# Antibody contacts on a rice RNA recognition motif

The target is the RNA recognition motif (RRM) domain of zinc finger CCCH domain-containing protein 27 from rice, Oryza sativa subsp. japonica. The site spans its beta strands, their neighboring loops and one side of a helix.

Target sequence: RTLYVNGIPLESNRWEALLSHFQKFGQVIDIYIPSNSEKAFVQFSKREEAEAALKAPDAVMGNRFIKLWWANR

The binder is an antibody Fv with a heavy and a light chain.

Starting sequences: VH: EVQLVQSGAEVKKPGESLKISCKGSGYYSPLSKVGWVRQMPGKGLEWMGIIYLNVLETRYSPSFQGQVTISADKSITTAYLQWSSLKASDTAMYYCARSSSRPEDDYWGQGTLVTVSS VL: DIVMTQTPLSSPVTLGQPASISCRSSQSPDEGTWITPPSWLQQRPGQPPRLLIYDASNRLSGVPDRFSGSGAGTDFTLKISRVEAEDVGVYYCMQFDEDTTTFGGGTKVEIK

A model of the two together, with the target as the first chain:
Amino acid sequence: RTLYVNGIPLESNRWEALLSHFQKFGQVIDIYIPSNSEKAFVQFSKREEAEAALKAPDAVMGNRFIKLWWANR
Amino acid sequence: EVQLVQSGAEVKKPGESLKISCKGSGYYSPLSKVGWVRQMPGKGLEWMGIIYLNVLETRYSPSFQGQVTISADKSITTAYLQWSSLKASDTAMYYCARSSSRPEDDYWGQGTLVTVSS
Amino acid sequence: DIVMTQTPLSSPVTLGQPASISCRSSQSPDEGTWITPPSWLQQRPGQPPRLLIYDASNRLSGVPDRFSGSGAGTDFTLKISRVEAEDVGVYYCMQFDEDTTTFGGGTKVEIK
């Protein structure tokens, strides 16, 4: 239900951009962007929604170099 | 300007129910959440739980799970903290706090004093 | 759950002298783990808490520059370079870990 996003260019790493991309897969509960990083955490309401985003063939925010994984608990 | 205004002080007896409110004004981002914090007299801060306003989902501290109910009415930007049966040990100051993905937008309510005595 | 251990419990200081408050977290984040660096709150007597510092070291607008935060991993510090009368109160560290918020026990700063 929480995805870890890596490789986001600093100028593109904004919660609005992340929300715009990820909300099409389900309800986004929360987003955390660690300060001065290329990383983000995106939490969905349901695991199925997060899984759909993880498995989608589309590039994250139109950038094929951005990677997705399951966040650690 | 954002403000959180909490309902007024309450004096109750053990066994009575209570619902206190936290009304926000101004803009709420899509990722805003409201937390509830207890401060017993002369003691520190204790996190009780949080409600995510976009989906109305709640998370509770293990110490408060099953002891209180957190809810919200998004249409009037108000969060609630509720007890079905108060105990004398519930006597405390209760704060609501808004947090978002931008910490500079975080605010605390003025507090609601709840006194429970026989 | 994260445990935040805060020291000292009380910090009486002479006006104009520094104060230092320590906070230790029971967990440090690994790659891909959501644990936010601690924030620091101030609670003046009779008032609600207010945020001073977030992400360990970022001072909010309007917070005097005599307040500074530092630290990494599990050990974090709030410093007041020259304590003023309005700095009297209780200071708390807090940390969010995706699901929960945990507060330190608080440090009372007072003028001796």

Numbering runs sequentially along each chain, not by an antibody scheme. All structures and binding changes here are computed from predicted interfaces, not measured. Each design is built on the best so far, the incumbent, and compared with it.

## The helix and the edge of the sheet

The first design, heavy R102→E in CDR-H3, is predicted to improve binding. Arginine only grazes W15 on the target helix, whereas glutamate lies against it and forms a hydrogen bond. That gain seems to outweigh placing a negative charge near target E16. This design becomes the incumbent.

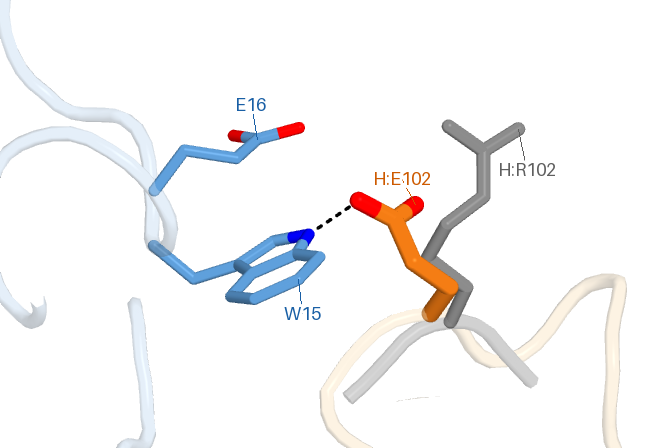
Heavy R102→E beside target W15 and E16, with the old side chain gray, the new one orange and target residues blue. These views use one predicted model apiece and draw its polar contacts as dashes; a bond that most other predictions lack is treated as absent in the text.

Light G32→F in CDR-L1 has an essentially neutral predicted effect, so the incumbent stays. Phenylalanine keeps glycine's backbone hydrogen bond to target N72 and adds packing against target Y4, W69 and N72. Losses elsewhere may cancel the benefit: light E31 gives up its backbone bond to target N72, and light D55 its packing against target S35.

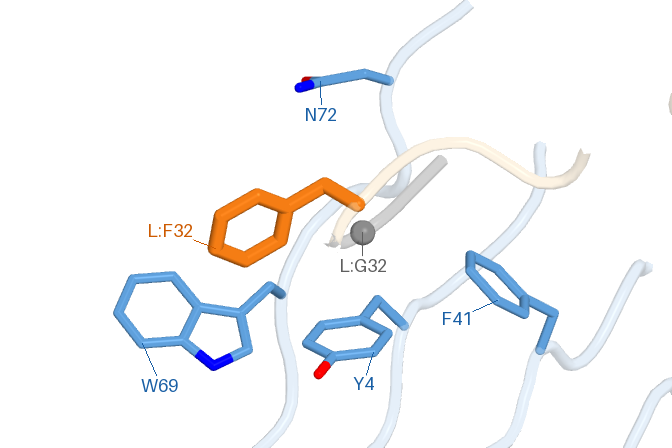
Light G32→F with target Y4, F41, W69 and N72.

## Across the strands

With heavy K33→Q + heavy Y52→N + heavy E57→Y + light G32→Y, the modelled interface deteriorates sharply. Heavy positions 33 and 57 lose their salt bridges to target D30 and R1, respectively, although heavy Y57 hydrogen-bonds to R1. Heavy N52 scarcely reaches target I29, where tyrosine had packed. Light Y32 gains contact with target Y4 and W69, but the pose shifts and heavy N54 loses its bonds to the target backbone. The blame cannot be assigned to any one substitution.

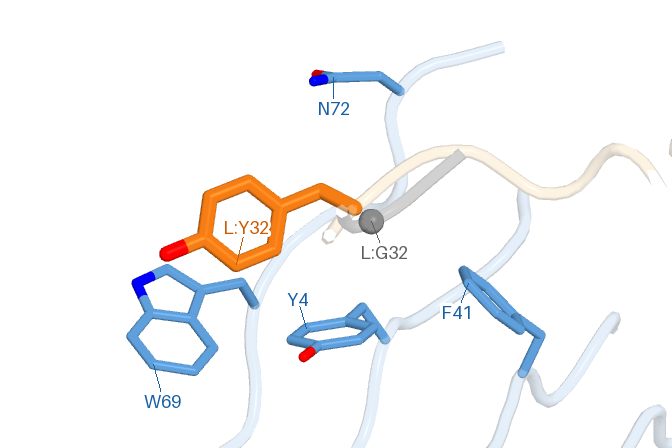
Light G32→Y with target Y4, F41, W69 and N72.

Heavy Y27→V + heavy E102→K + light E31→D + light E98→T is expected to reduce affinity. Heavy K102 rests against target W15 without glutamate's hydrogen bond. The shorter light D31 trades bonds to target Y4 and N6 for a salt bridge to K39, while light T98 loses the bond to target T2 and the salt bridge to R73. Heavy position 27 has no stable contact either way. The lost polar contacts are plausible causes, though their effects cannot be separated.

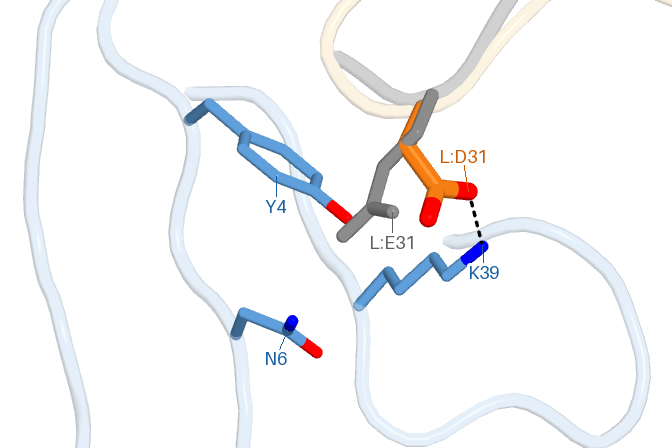
Light E31→D with target Y4, N6 and K39.

## Heavy loops between strand and helix

Heavy Y52→T in CDR-H2 is inferior by the score. Tyrosine covers target I29 and D30, while threonine reaches only I29, and heavy N54 loses its bond to the I29 backbone. The small side chain probably cannot span this stretch of strand as a ring does.

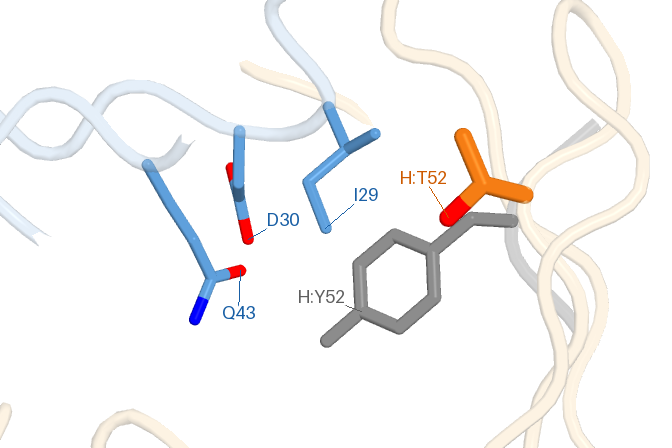
Heavy Y52→T with target I29, D30 and Q43.

Nearby, heavy N54→R leaves predicted binding about the same and is not kept. Asparagine hydrogen-bonds to the backbone of target V28 and I29. The longer arginine retains the V28 bond and exchanges the other for bonds to target Q23 and Q27, apparently an even trade.

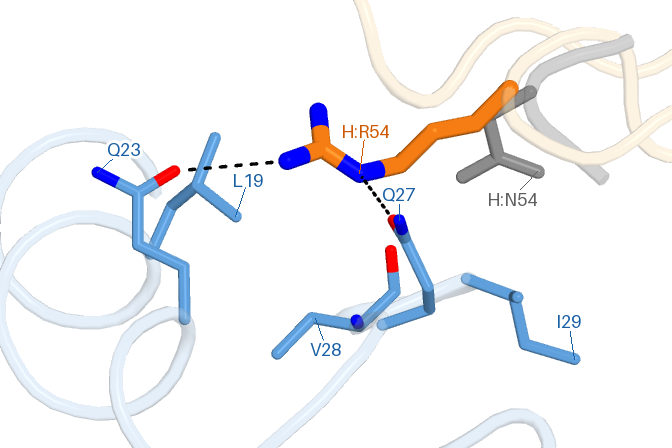
Heavy N54→R with target L19, Q23, Q27, V28 and I29.

For heavy E102→H, the predicted effect is negative. Histidine still lies against target W15 but lacks the hydrogen bond, and heavy P30 and S101 lose packing against the helix. Arginine and lysine also miss this bond, suggesting that the position benefits from a good acceptor for the tryptophan's ring NH.

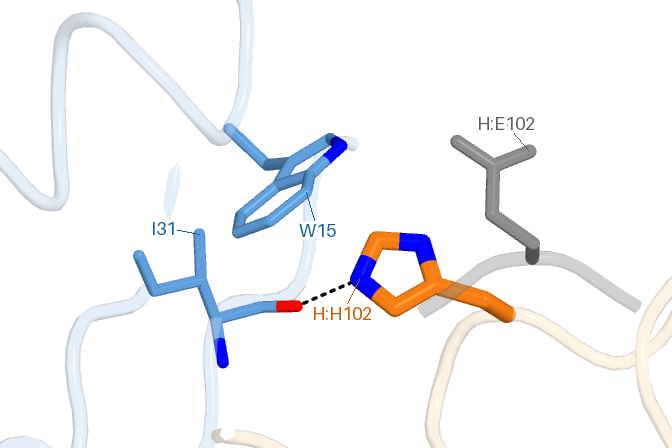
Heavy E102→H with target W15 and I31, the old binder laid onto the new pose.

## CDR-L1 around target Y32

Light P37→G is expected to enhance affinity and joins heavy E102 in the incumbent. Both proline and glycine merely brush target Y32, so local contacts do not explain the result. Elsewhere, heavy Y52 gains a hydrogen bond to target D30, perhaps because a more flexible backbone lets the Fv settle differently.

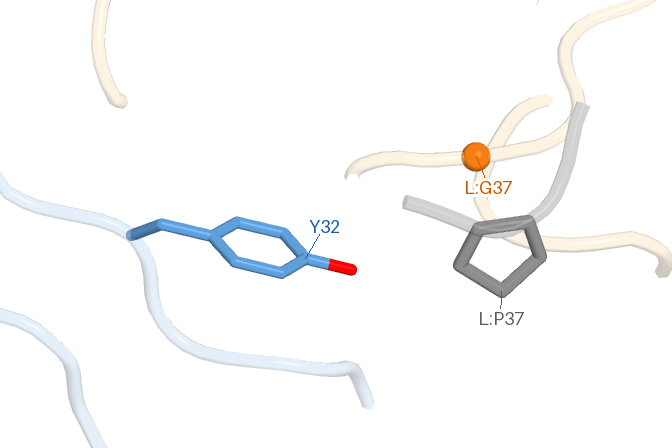
Light P37→G beside target Y32.

Heavy D106→A + light G32→N + light G37→Y + light A56→V is roughly level by the score, and the incumbent stands. Light N32 adds packing against target Y4 and N72, while light Y37 meets target P34 and makes a backbone hydrogen bond to target Y32. In return, heavy S29 and E102 lose packing against target W15, and light E31 loses its bond to target N6. The other substituted positions make no lasting contact. Gains and losses may simply balance.

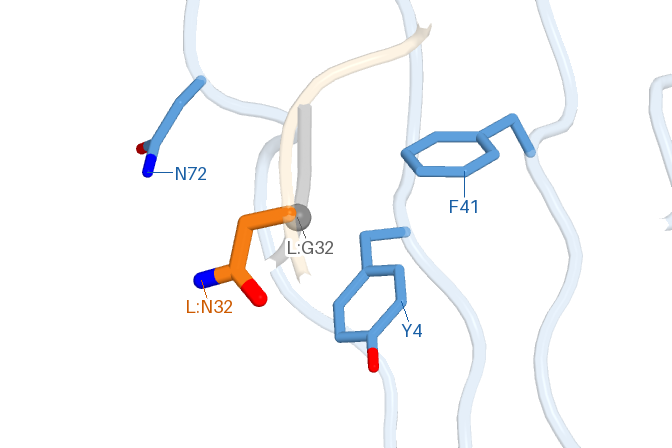
Light G32→N with target Y4, F41 and N72.

Light T36→L is predicted to impair binding severely. Either side chain sits against target Y32, so that contact alone does not explain the drop. Farther away, hydrogen bonds from heavy Y52 to target D30 and from heavy R59 to target Q43 disappear. The bulkier leucine may disturb how both chains sit on the sheet.

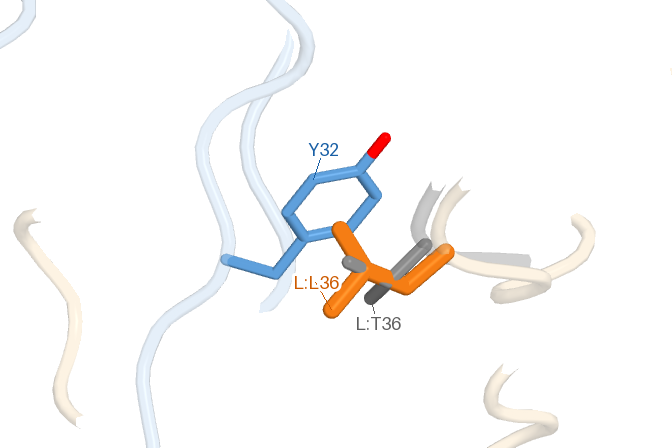
Light T36→L beside target Y32.

## The strand around target I29

With heavy N54→L, the modelled interface deteriorates greatly. Leucine touches target V28 and I29, but its side chain cannot hydrogen-bond to their backbone. The pose shifts, and heavy S29 and P30 lose contacts with the helix. Since arginine is tolerated here, the important feature is probably a donor for the target V28 backbone.

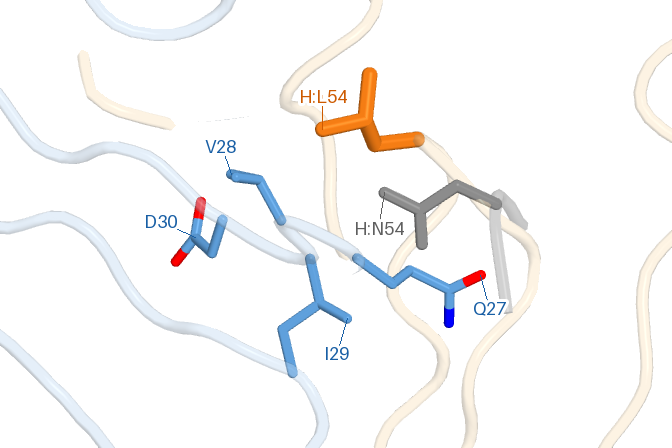
Heavy N54→L with target Q27, V28, I29 and D30.

Heavy L31→N in CDR-H1 is expected to reduce affinity. Leucine nestles against target W15 and I31, while asparagine makes only glancing contact with target I29, D30 and I31. A polar amide seems a poor match for this hydrophobic patch between helix and strand.

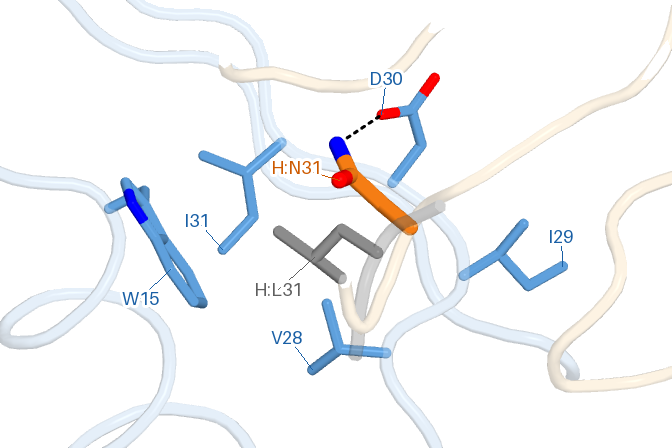
Heavy L31→N with target W15, V28, I29, D30 and I31.

## Both flanks of the sheet

The modelled interface improves with heavy N54→R + light G32→F + light F96→S + light D99→K, and all four substitutions carry forward. Heavy R54 keeps the bond to the target V28 backbone, and light F32 adds packing against target Y4 and W69. In CDR-L3, light S96 gives up a faint contact with target D30, and light K99 loses aspartate's salt bridge to target R73. Meanwhile, heavy L31 gains contact with target V28 and I29, and heavy S101 with target I31.

The first two substitutions are each neutral on an earlier incumbent. The gain could therefore come from the CDR-L3 changes or from the combination, and no design distinguishes these possibilities.

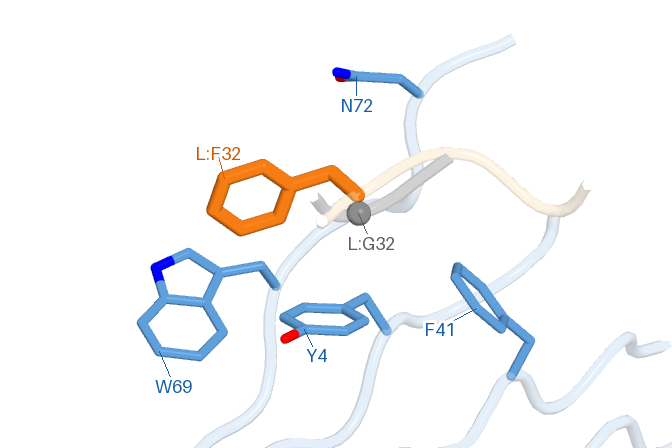
Light G32→F with target Y4, F41, W69 and N72.

## From the helix to the target S35 loop

Heavy P30→Y has a negative predicted effect. Tyrosine contacts target W15 and L19 just as proline does, but heavy L31 loses its packing against target V28, and heavy R54 its bond to that residue's backbone. Proline's compact, rigid ring may help hold the heavy loops in position.

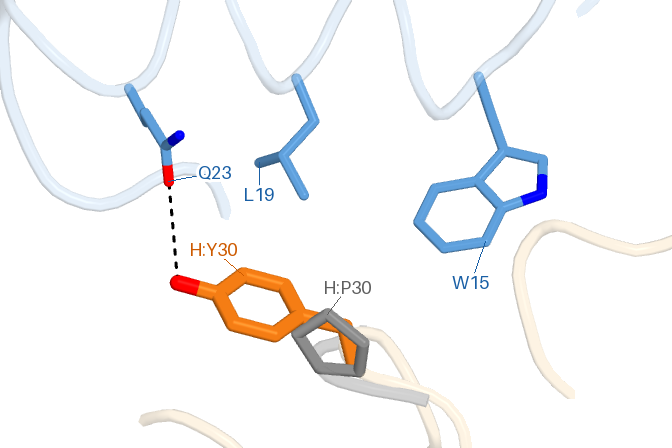
Heavy P30→Y with target W15, L19 and Q23.

Heavy Y52→R is predicted to impair binding. Arginine preserves packing against target I29 and D30 and adds a salt bridge to D30 and a hydrogen bond to Q43. However, it brings positive charge near target R1, while heavy R59 loses its own bond to target Q43. Repulsion and competition may cost more than the new bonds provide.

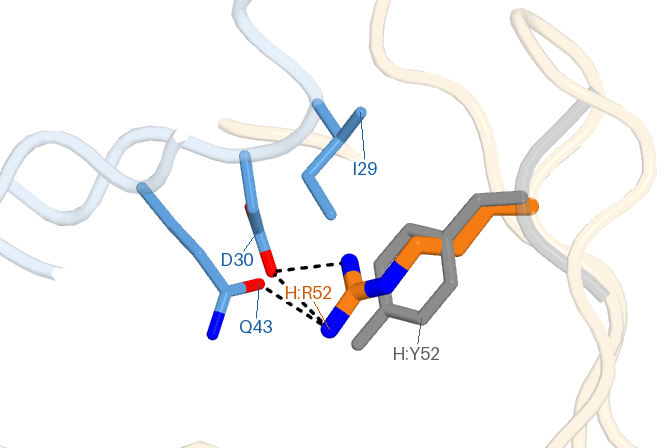
Heavy Y52→R with target I29, D30 and Q43.

Light D55→P in CDR-L2 is inferior by the score. Aspartate lies against target Y32 and S35 and hydrogen-bonds to both, including the S35 backbone. Proline offers only a backbone bond to S35, so the missing carboxylate likely accounts for the decline.

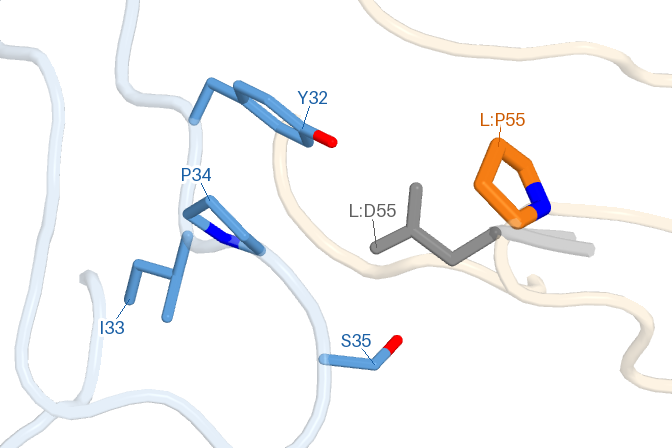
Light D55→P with target Y32, I33, P34 and S35.

## The whole interface

The best design combines heavy N54→R + heavy R102→E + light G32→F + light P37→G + light F96→S + light D99→K. It is far superior to the start by the score, and its interface is predicted with confidence.

Final sequences: VH: EVQLVQSGAEVKKPGESLKISCKGSGYYSPLSKVGWVRQMPGKGLEWMGIIYLRVLETRYSPSFQGQVTISADKSITTAYLQWSSLKASDTAMYYCARSSSEPEDDYWGQGTLVTVSS VL: DIVMTQTPLSSPVTLGQPASISCRSSQSPDEFTWITGPSWLQQRPGQPPRLLIYDASNRLSGVPDRFSGSGAGTDFTLKISRVEAEDVGVYYCMQSDEKTTTFGGGTKVEIK

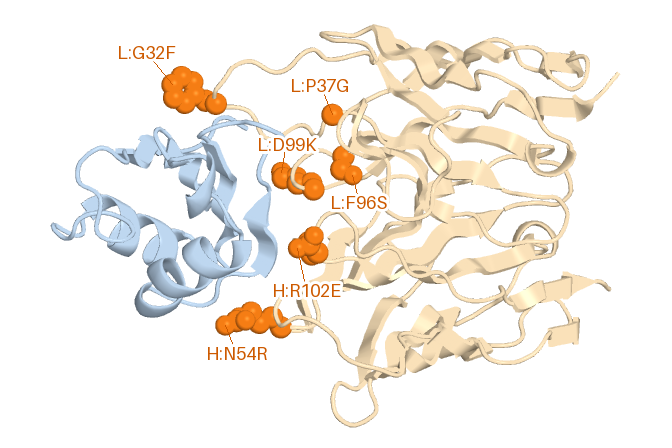
The final complex, with the target pale blue, the binder pale orange and side chains that differ from the start shown as orange spheres.

At the target helix, the predictions favor a compact proline at heavy 30, a hydrophobic leucine at heavy 31 and a glutamate at heavy 102 to hydrogen-bond with target W15. Along the adjacent strand, they favor tyrosine at heavy 52 over target I29 and D30, and a donor such as asparagine or arginine at heavy 54 for the target V28 backbone. On the light chain, they prefer a small threonine at 36, glycine over proline at 37, and aspartate at 55 for target Y32 and S35.

Light 32 accommodates phenylalanine against target Y4 and W69, with no predicted gain by itself. Heavy K33 pairs with target D30, and light W34 lies across the sheet, though neither is tested alone.

The predictions argue against leucine at heavy 54 or light 36, a polar replacement for heavy L31, a small or positive side chain at heavy 52, and removing the carboxylate from heavy 102 or light 55. Any new contact is best weighed against what it displaces elsewhere in the interface.